Q: The target is a phage-related protein.

Target sequence: MLEDLLTDFNTVKPQSRLIPKCTIVKVKMTIKPGGYENWFTKSYATGSIYLNAEFIVTEGPYAKRKIFQVIGIKSGKASVEGDTWGESGRSMLRSILESARNIHAHDTSEKAVIARKINSIADFNGLEFTAKVGIEADSRYGDRNRITAVVTPEQNNSIESDWVPF

Starting minibinder: RIDLKIFNIEDNEDFKELLKEVEEMAEEVKEALKSEDPEELVVRHDIRIDERFESFAKENQLDGEEKKKYEDLIKLYFKELVEDN

The predicted pose of the binder on its target:
Amino acid sequence: MLEDLLTDFNTVKPQSRLIPKCTIVKVKMTIKPGGYENWFTKSYATGSIYLNAEFIVTEGPYAKRKIFQVIGIKSGKASVEGDTWGESGRSMLRSILESARNIHAHDTSEKAVIARKINSIADFNGLEFTAKVGIEADSRYGDRNRITAVVTPEQNNSIESDWVPF
Amino acid sequence: RIDLKIFNIEDNEDFKELLKEVEEMAEEVKEALKSEDPEELVVRHDIRIDERFESFAKENQLDGEEKKKYEDLIKLYFKELVEDN
Repeated sequence: MLEDLLTDFNTVKPQSRLIPKCTIVKVKMTIKPGGYENWFTKSYATGSIYLNAEFIVTEGPYAKRKIFQVIGIKSGKASVEGDTWGESGRSMLRSILESARNIHAHDTSEKAVIARKINSIADFNGLEFTAKVGIEADSRYGDRNRITAVVTPEQNNSIESDWVPF
Repeated sequence: RIDLKIFNIEDNEDFKELLKEVEEMAEEVKEALKSEDPEELVVRHDIRIDERFESFAKENQLDGEEKKKYEDLIKLYFKELVEDN
């Protein structure tokens, strides 16, 4: 009954303060030291290894917003059959390097190979890159923003990129 | 094995509430471990325990060695609950 829906607005949730899903933002990342081999954290329950990352939006209408996110490194359940969770986390870190260092994802040049290497996990601290934000539902702890994709340079922009002296 | 009564903290209402939350999270983790992709939920609960403990410590003015003692206790308790069959 429409009239019931329009007479008592206590029946609906307040408008979300989260960054809307599918929003593109520029972020700066920081990895919090975890105490397992300095930068990592080890799950008490499973032995899974992960990073605790913080992303701060640097510009635009959502500037100064913080996004906290786990980046999986190695599943405690990993076997010879694989580690999808760890591979996903490590692929995200690769994409962050590519976005921050302006490397195309399929670039196999020597410059690109070097750009995808780090000397320490601390090398990620202060990196700035472009990300797509989503919303992760959580019935226990409330909904949270999450980085759902890292925006890397597109291959189809190669002609325009060739004109820019970088 | 951890004997909680030797720490004389069983009468703290904030601590009892924390233990209840840890017990609930342990049950959720045990259920998640039966699934194909438990890692994200398990890690989220680890992080939530850390966050909840920090709130408890702040509310009870715990710091230094005493805070670390309680933190180690809660994490060990959680681990034992998850591993208990």

A: All structures and effects described here come from a prediction model, and real binding may differ.

Q: In a binder loop, Ser35 hydrogen-bonds through its backbone to target Lys77. What does p.Ser35Asp do?

A: Predicted binding is unchanged, so the baseline stays. Asp35 finds no lasting partner, suggesting that the original bond matters little.

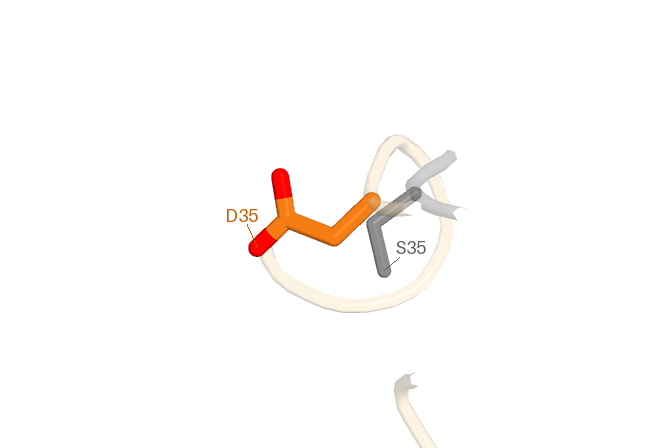
The p.Ser35Asp site, with no target residue near enough to draw; close-ups show old side chains gray, new ones orange and target residues blue. The close-ups each come from a single predicted structure, whose polar contacts are dashed; some don't hold up in repeat predictions, and the text doesn't count them.

Q: Val43, in binder helix 2, rests against target Tyr50, Val70 and Trp85. What about p.Val43Ala?

A: This is expected to help and becomes the baseline. Ala43 keeps Tyr50 and Val70, while binder Glu40 gains contact with target Val70 and binder Glu28 with target Tyr141. A smaller side chain may let the helix settle better.

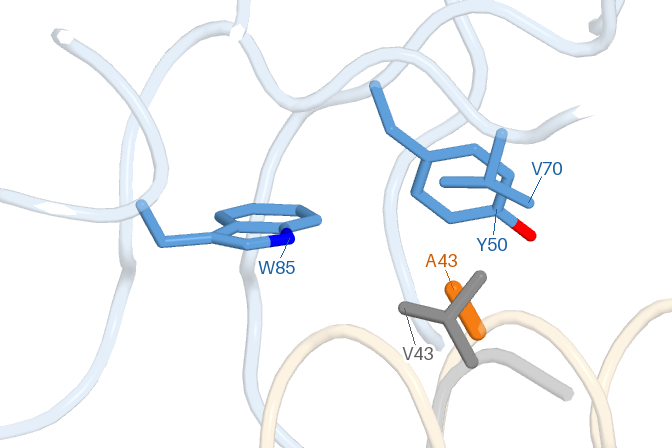
p.Val43Ala beside target Tyr50, Val70 and Trp85.

Q: Next is p.Lys16Glu + p.Glu39Asp + p.Asp46Glu. Lys16, in helix 1, has no steady target contact. In helix 2, Glu39 meets target Ser75 and Trp85, and Asp46 hydrogen-bonds to target Ser43.

A: Predicted binding is improved, and all three carry forward. Glu16 stays free, Asp39 keeps the same partners, and Glu46 adds hydrogen bonds to the backbone of target Tyr44 and Ala45. Its longer reach may contribute, but no single replacement can be credited.

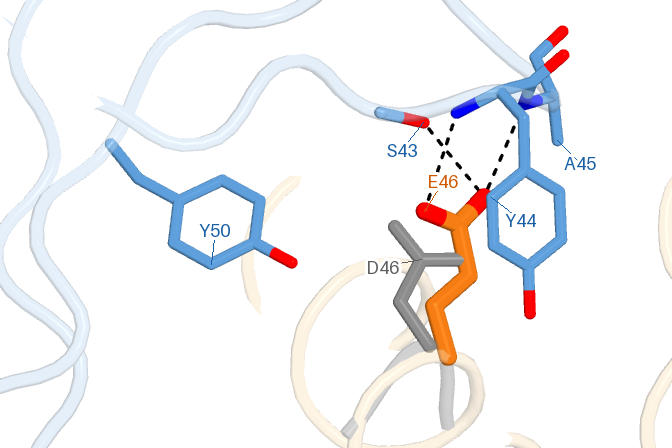
p.Asp46Glu with target Ser43, Tyr44, Ala45 and Tyr50.

Q: Glu28, in helix 1, forms a salt bridge with target Arg140. How does p.Glu28Tyr fare?

A: It is predicted to be neutral and is not kept. Tyr28 lies against Arg140, whose salt bridge to binder Glu24 also disappears. Ring contact and new hydrogen bonds to target Tyr44 may compensate.

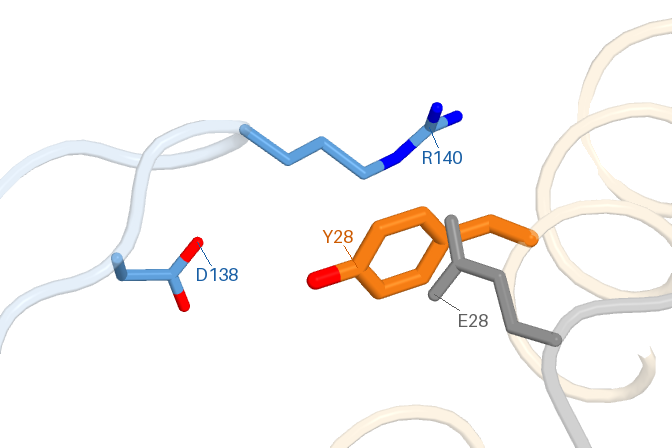
p.Glu28Tyr near target Asp138 and Arg140.

Q: Binder Glu46 hydrogen-bonds to target Ser43 and the backbone of Tyr44 and Ala45. What happens with p.Glu46Phe?

A: The replacement is predicted to boost binding, giving a new baseline. Phe46 gives up those bonds but lies against Ser43 and Tyr44. Binder Met25 and Glu28 now reach target Tyr141, and binder Leu33 reaches target Ala45. A ring is probably easier to bury here than a charge.

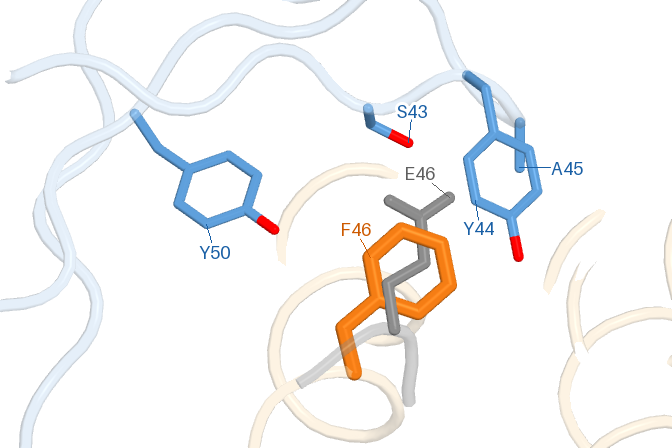
p.Glu46Phe among target Ser43, Tyr44, Ala45 and Tyr50.

Q: Glu40, early in helix 2, touches target Val70, hydrogen-bonds to Trp85 and pairs with Arg146. And p.Glu40Pro?

A: Predicted binding is sharply reduced, so Glu40 stays. Of those partners, proline touches only Trp85. Losing both polar interactions is a likely cause, and proline may also alter the helix.

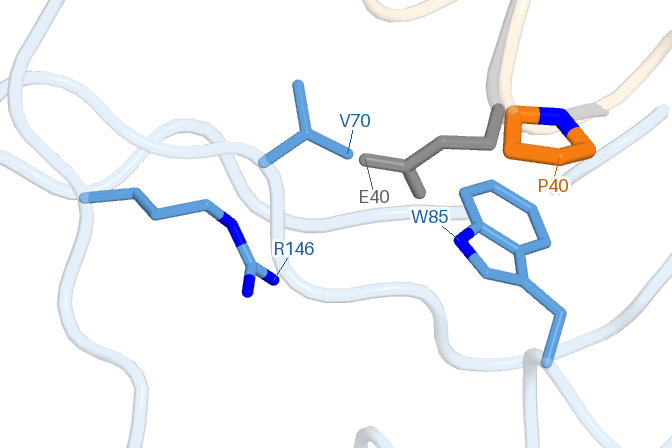
p.Glu40Pro with target Val70, Trp85 and Arg146.

Q: Consider p.His45Tyr + p.Arg48Glu + p.Lys79Ala. In helix 2, His45 grazes target Tyr141, while Arg48 leans on it and pairs with target Asp138. Lys79, in helix 3, touches target Tyr44.

A: The combination is predicted to impair binding severely and is dropped. The binder cannot be placed reliably, leaving no new contacts to read. Glu48 might repel Asp138, but this design cannot separate the replacements.

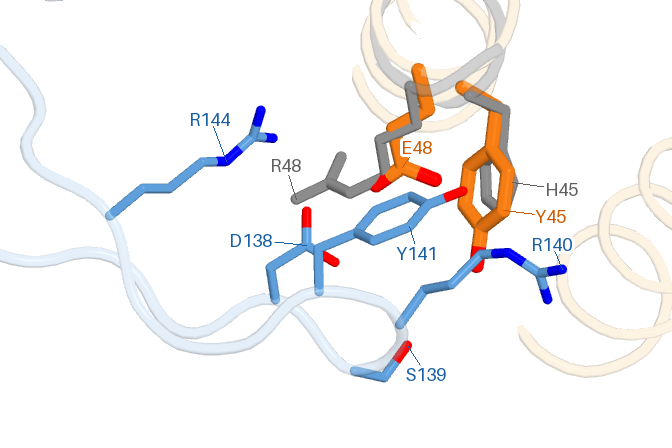
p.Arg48Glu and p.His45Tyr near target Asp138, Arg140, Tyr141 and Arg144.

Q: Glu51, in helix 2, has a salt bridge to target Arg144. What follows from p.Glu51Lys?

A: Predicted binding is about the same, and the baseline holds. Lys51 touches target Phe68 instead. Either the salt bridge is worth little or the new contact offsets its loss.

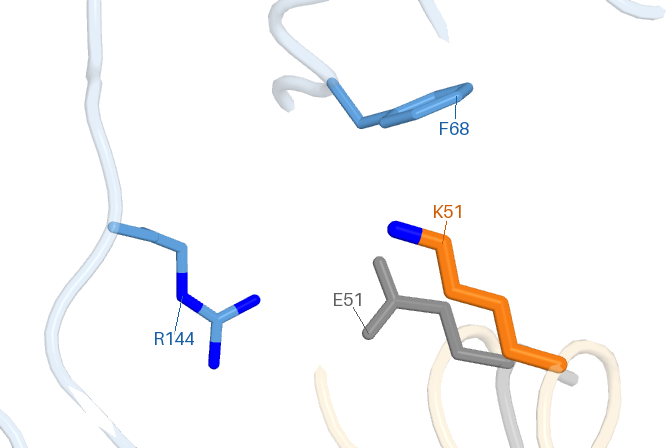
p.Glu51Lys with target Phe68 and Arg144.

Q: What about p.His45Tyr + p.Asp72His + p.Glu83Asn? Binder His45 brushes target Tyr141. In helix 3, Asp72 has no steady target partner and Glu83 touches target Tyr44.

A: This set is expected to hurt badly and is discarded. No trustworthy arrangement emerges. It shares p.His45Tyr with the previous three-replacement design, which raises suspicion without isolating a cause.

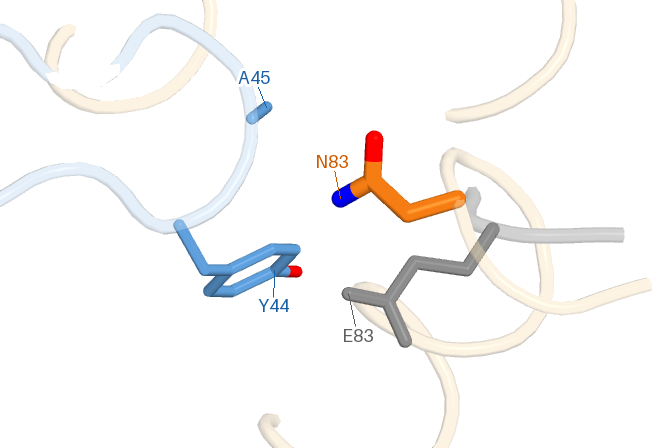
p.Glu83Asn, overlaid on the baseline's pose, near target Tyr44 and Ala45.

Q: Ile47, in helix 2, sits against target Val70. What does p.Ile47Val do?

A: It is predicted to be beneficial and joins the baseline. Val47 only skims target Asn52, Val70 and Arg144. The contacts do not explain the gain, though less bulk may ease the fit, as at binder position 43.

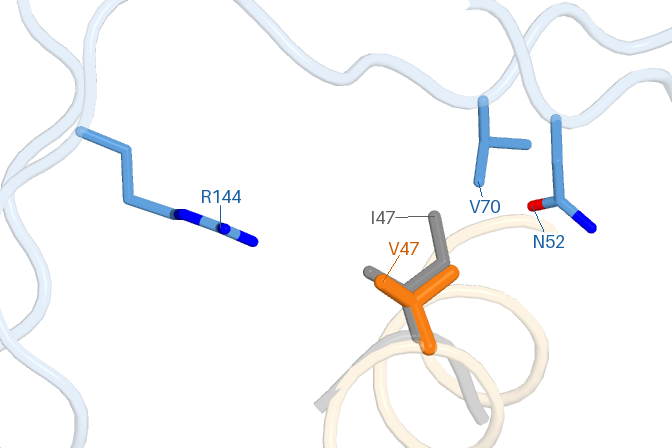
p.Ile47Val near target Asn52, Val70 and Arg144.

Q: In this baseline, binder His45 has no steady target contact. What about p.His45Tyr alone?

A: It is predicted to diminish binding greatly, so His45 stays. Again the binder has no reliable placement, and this replacement could account for both earlier combinations containing it. The contacts give no reason; the larger ring might crowd the target or disturb the binder's fold.

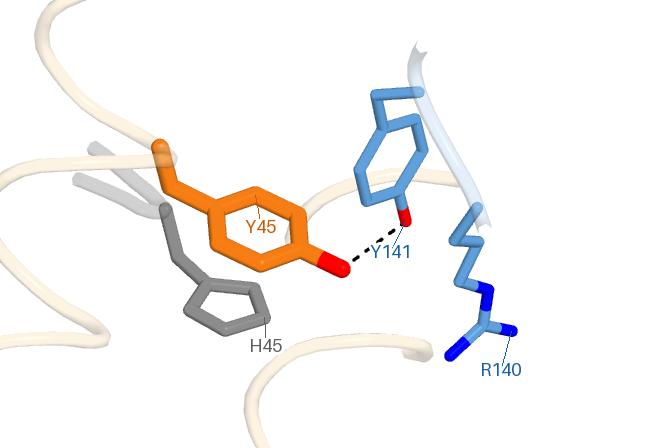
p.His45Tyr near target Arg140 and Tyr141.

Q: Glu36, in the binder loop, makes a backbone hydrogen bond to target Lys77. How does p.Glu36Met fare?

A: Predicted binding is greatly reduced, and Glu36 is retained. The modelled complex is too uncertain to interpret. Methionine could make the same backbone bond, so that contact is no explanation; perhaps negative charge near Lys77 matters.

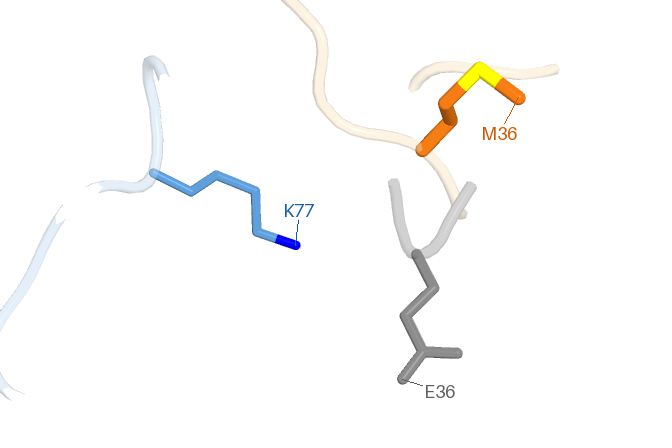
p.Glu36Met, overlaid on the baseline's pose, beside target Lys77.

Q: Binder Phe46 lies against target Ser43 and Tyr44. With Val47 now present, what does p.Phe46Glu do?

A: Going back is predicted to be strongly deleterious, so Phe46 remains. Glu46 recovers its hydrogen bonds, but binder Met25 and Glu28 lose target Tyr141, and binder Leu33 loses target Ala45. This mirrors the earlier exchange, suggesting that the ring helps seat helix 1 too.

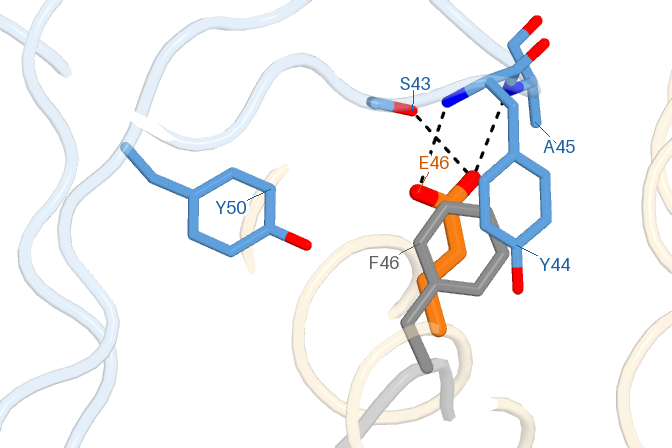
p.Phe46Glu among target Ser43, Tyr44, Ala45 and Tyr50.

Q: Binder Asp39 touches target Ser48 and Trp85 and hydrogen-bonds to Ser75 and the Gly76 backbone. And p.Asp39Gln?

A: This is expected to hurt considerably and is not adopted. No dependable binding position is found. Earlier designs accommodate the similarly sized glutamate, so lost charge seems a likelier cause than added length.

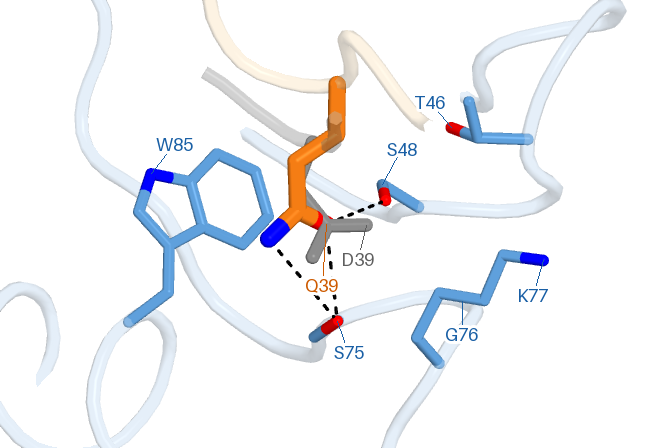
p.Asp39Gln with target Ser48, Ser75, Gly76, Lys77 and Trp85.

Q: Take p.Ala43Ser + p.Arg48Glu + p.Glu83Pro. Binder Ala43 touches target Tyr50 and Val70, Arg48 touches target Tyr141, and Glu83 touches target Tyr44.

A: Predicted binding is much reduced, and the baseline stands. Without a credible complex, the cause stays open: serine brings a hydroxyl to a hydrophobic patch, glutamate reverses a charge, and proline may break helix 3.

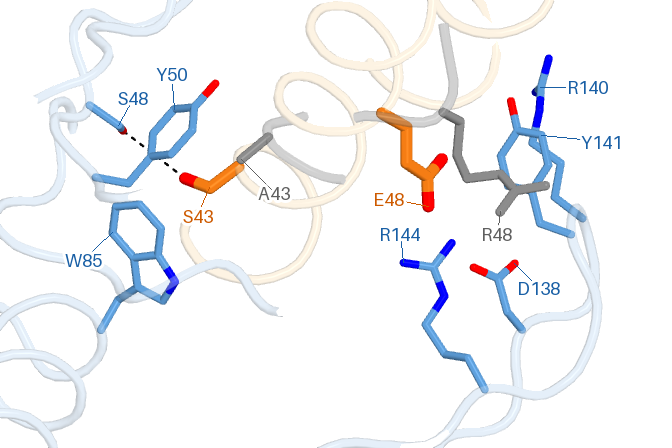
p.Ala43Ser and p.Arg48Glu near target Tyr50, Trp85, Asp138 and Tyr141.

Q: Which design is best overall?

A: The one carrying p.Lys16Glu + p.Glu39Asp + p.Val43Ala + p.Asp46Phe + p.Ile47Val. Its predicted binding is greatly improved over the start, and its interface is modelled with confidence.

Final sequence: RIDLKIFNIEDNEDFEELLKEVEEMAEEVKEALKSEDPDELVARHFVRIDERFESFAKENQLDGEEKKKYEDLIKLYFKELVEDN

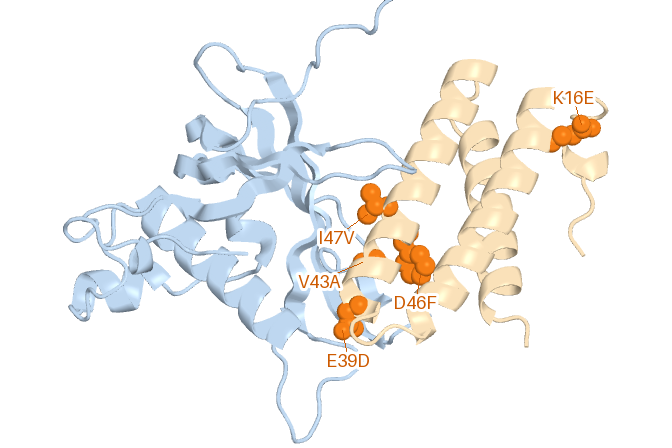
The final complex, with the target pale blue, the binder pale orange and side chains differing from the start as orange spheres.

Q: What does this target want from a binder?

A: The predictions favor an interface centered on helix 2. They prefer modest hydrophobic side chains, Ala43 and Val47, facing the target's Tyr50 and Val70 patch, and an aromatic Phe46 against target Ser43 and Tyr44. They also favor acidic binder residues: Asp39 by target Ser75 and Gly76, Glu40 by target Trp85 and Arg146, and Glu36 near target Lys77. Helix 1 adds contacts with target Arg140 and Tyr141, and helix 3 with target Tyr44.

Binder positions 28, 35 and 51 each tolerate the replacement tried. The predictions argue against methionine at 36, glutamine at 39, proline at 40, tyrosine at 45, and giving up the ring at 46 for glutamate, despite its extra hydrogen bonds.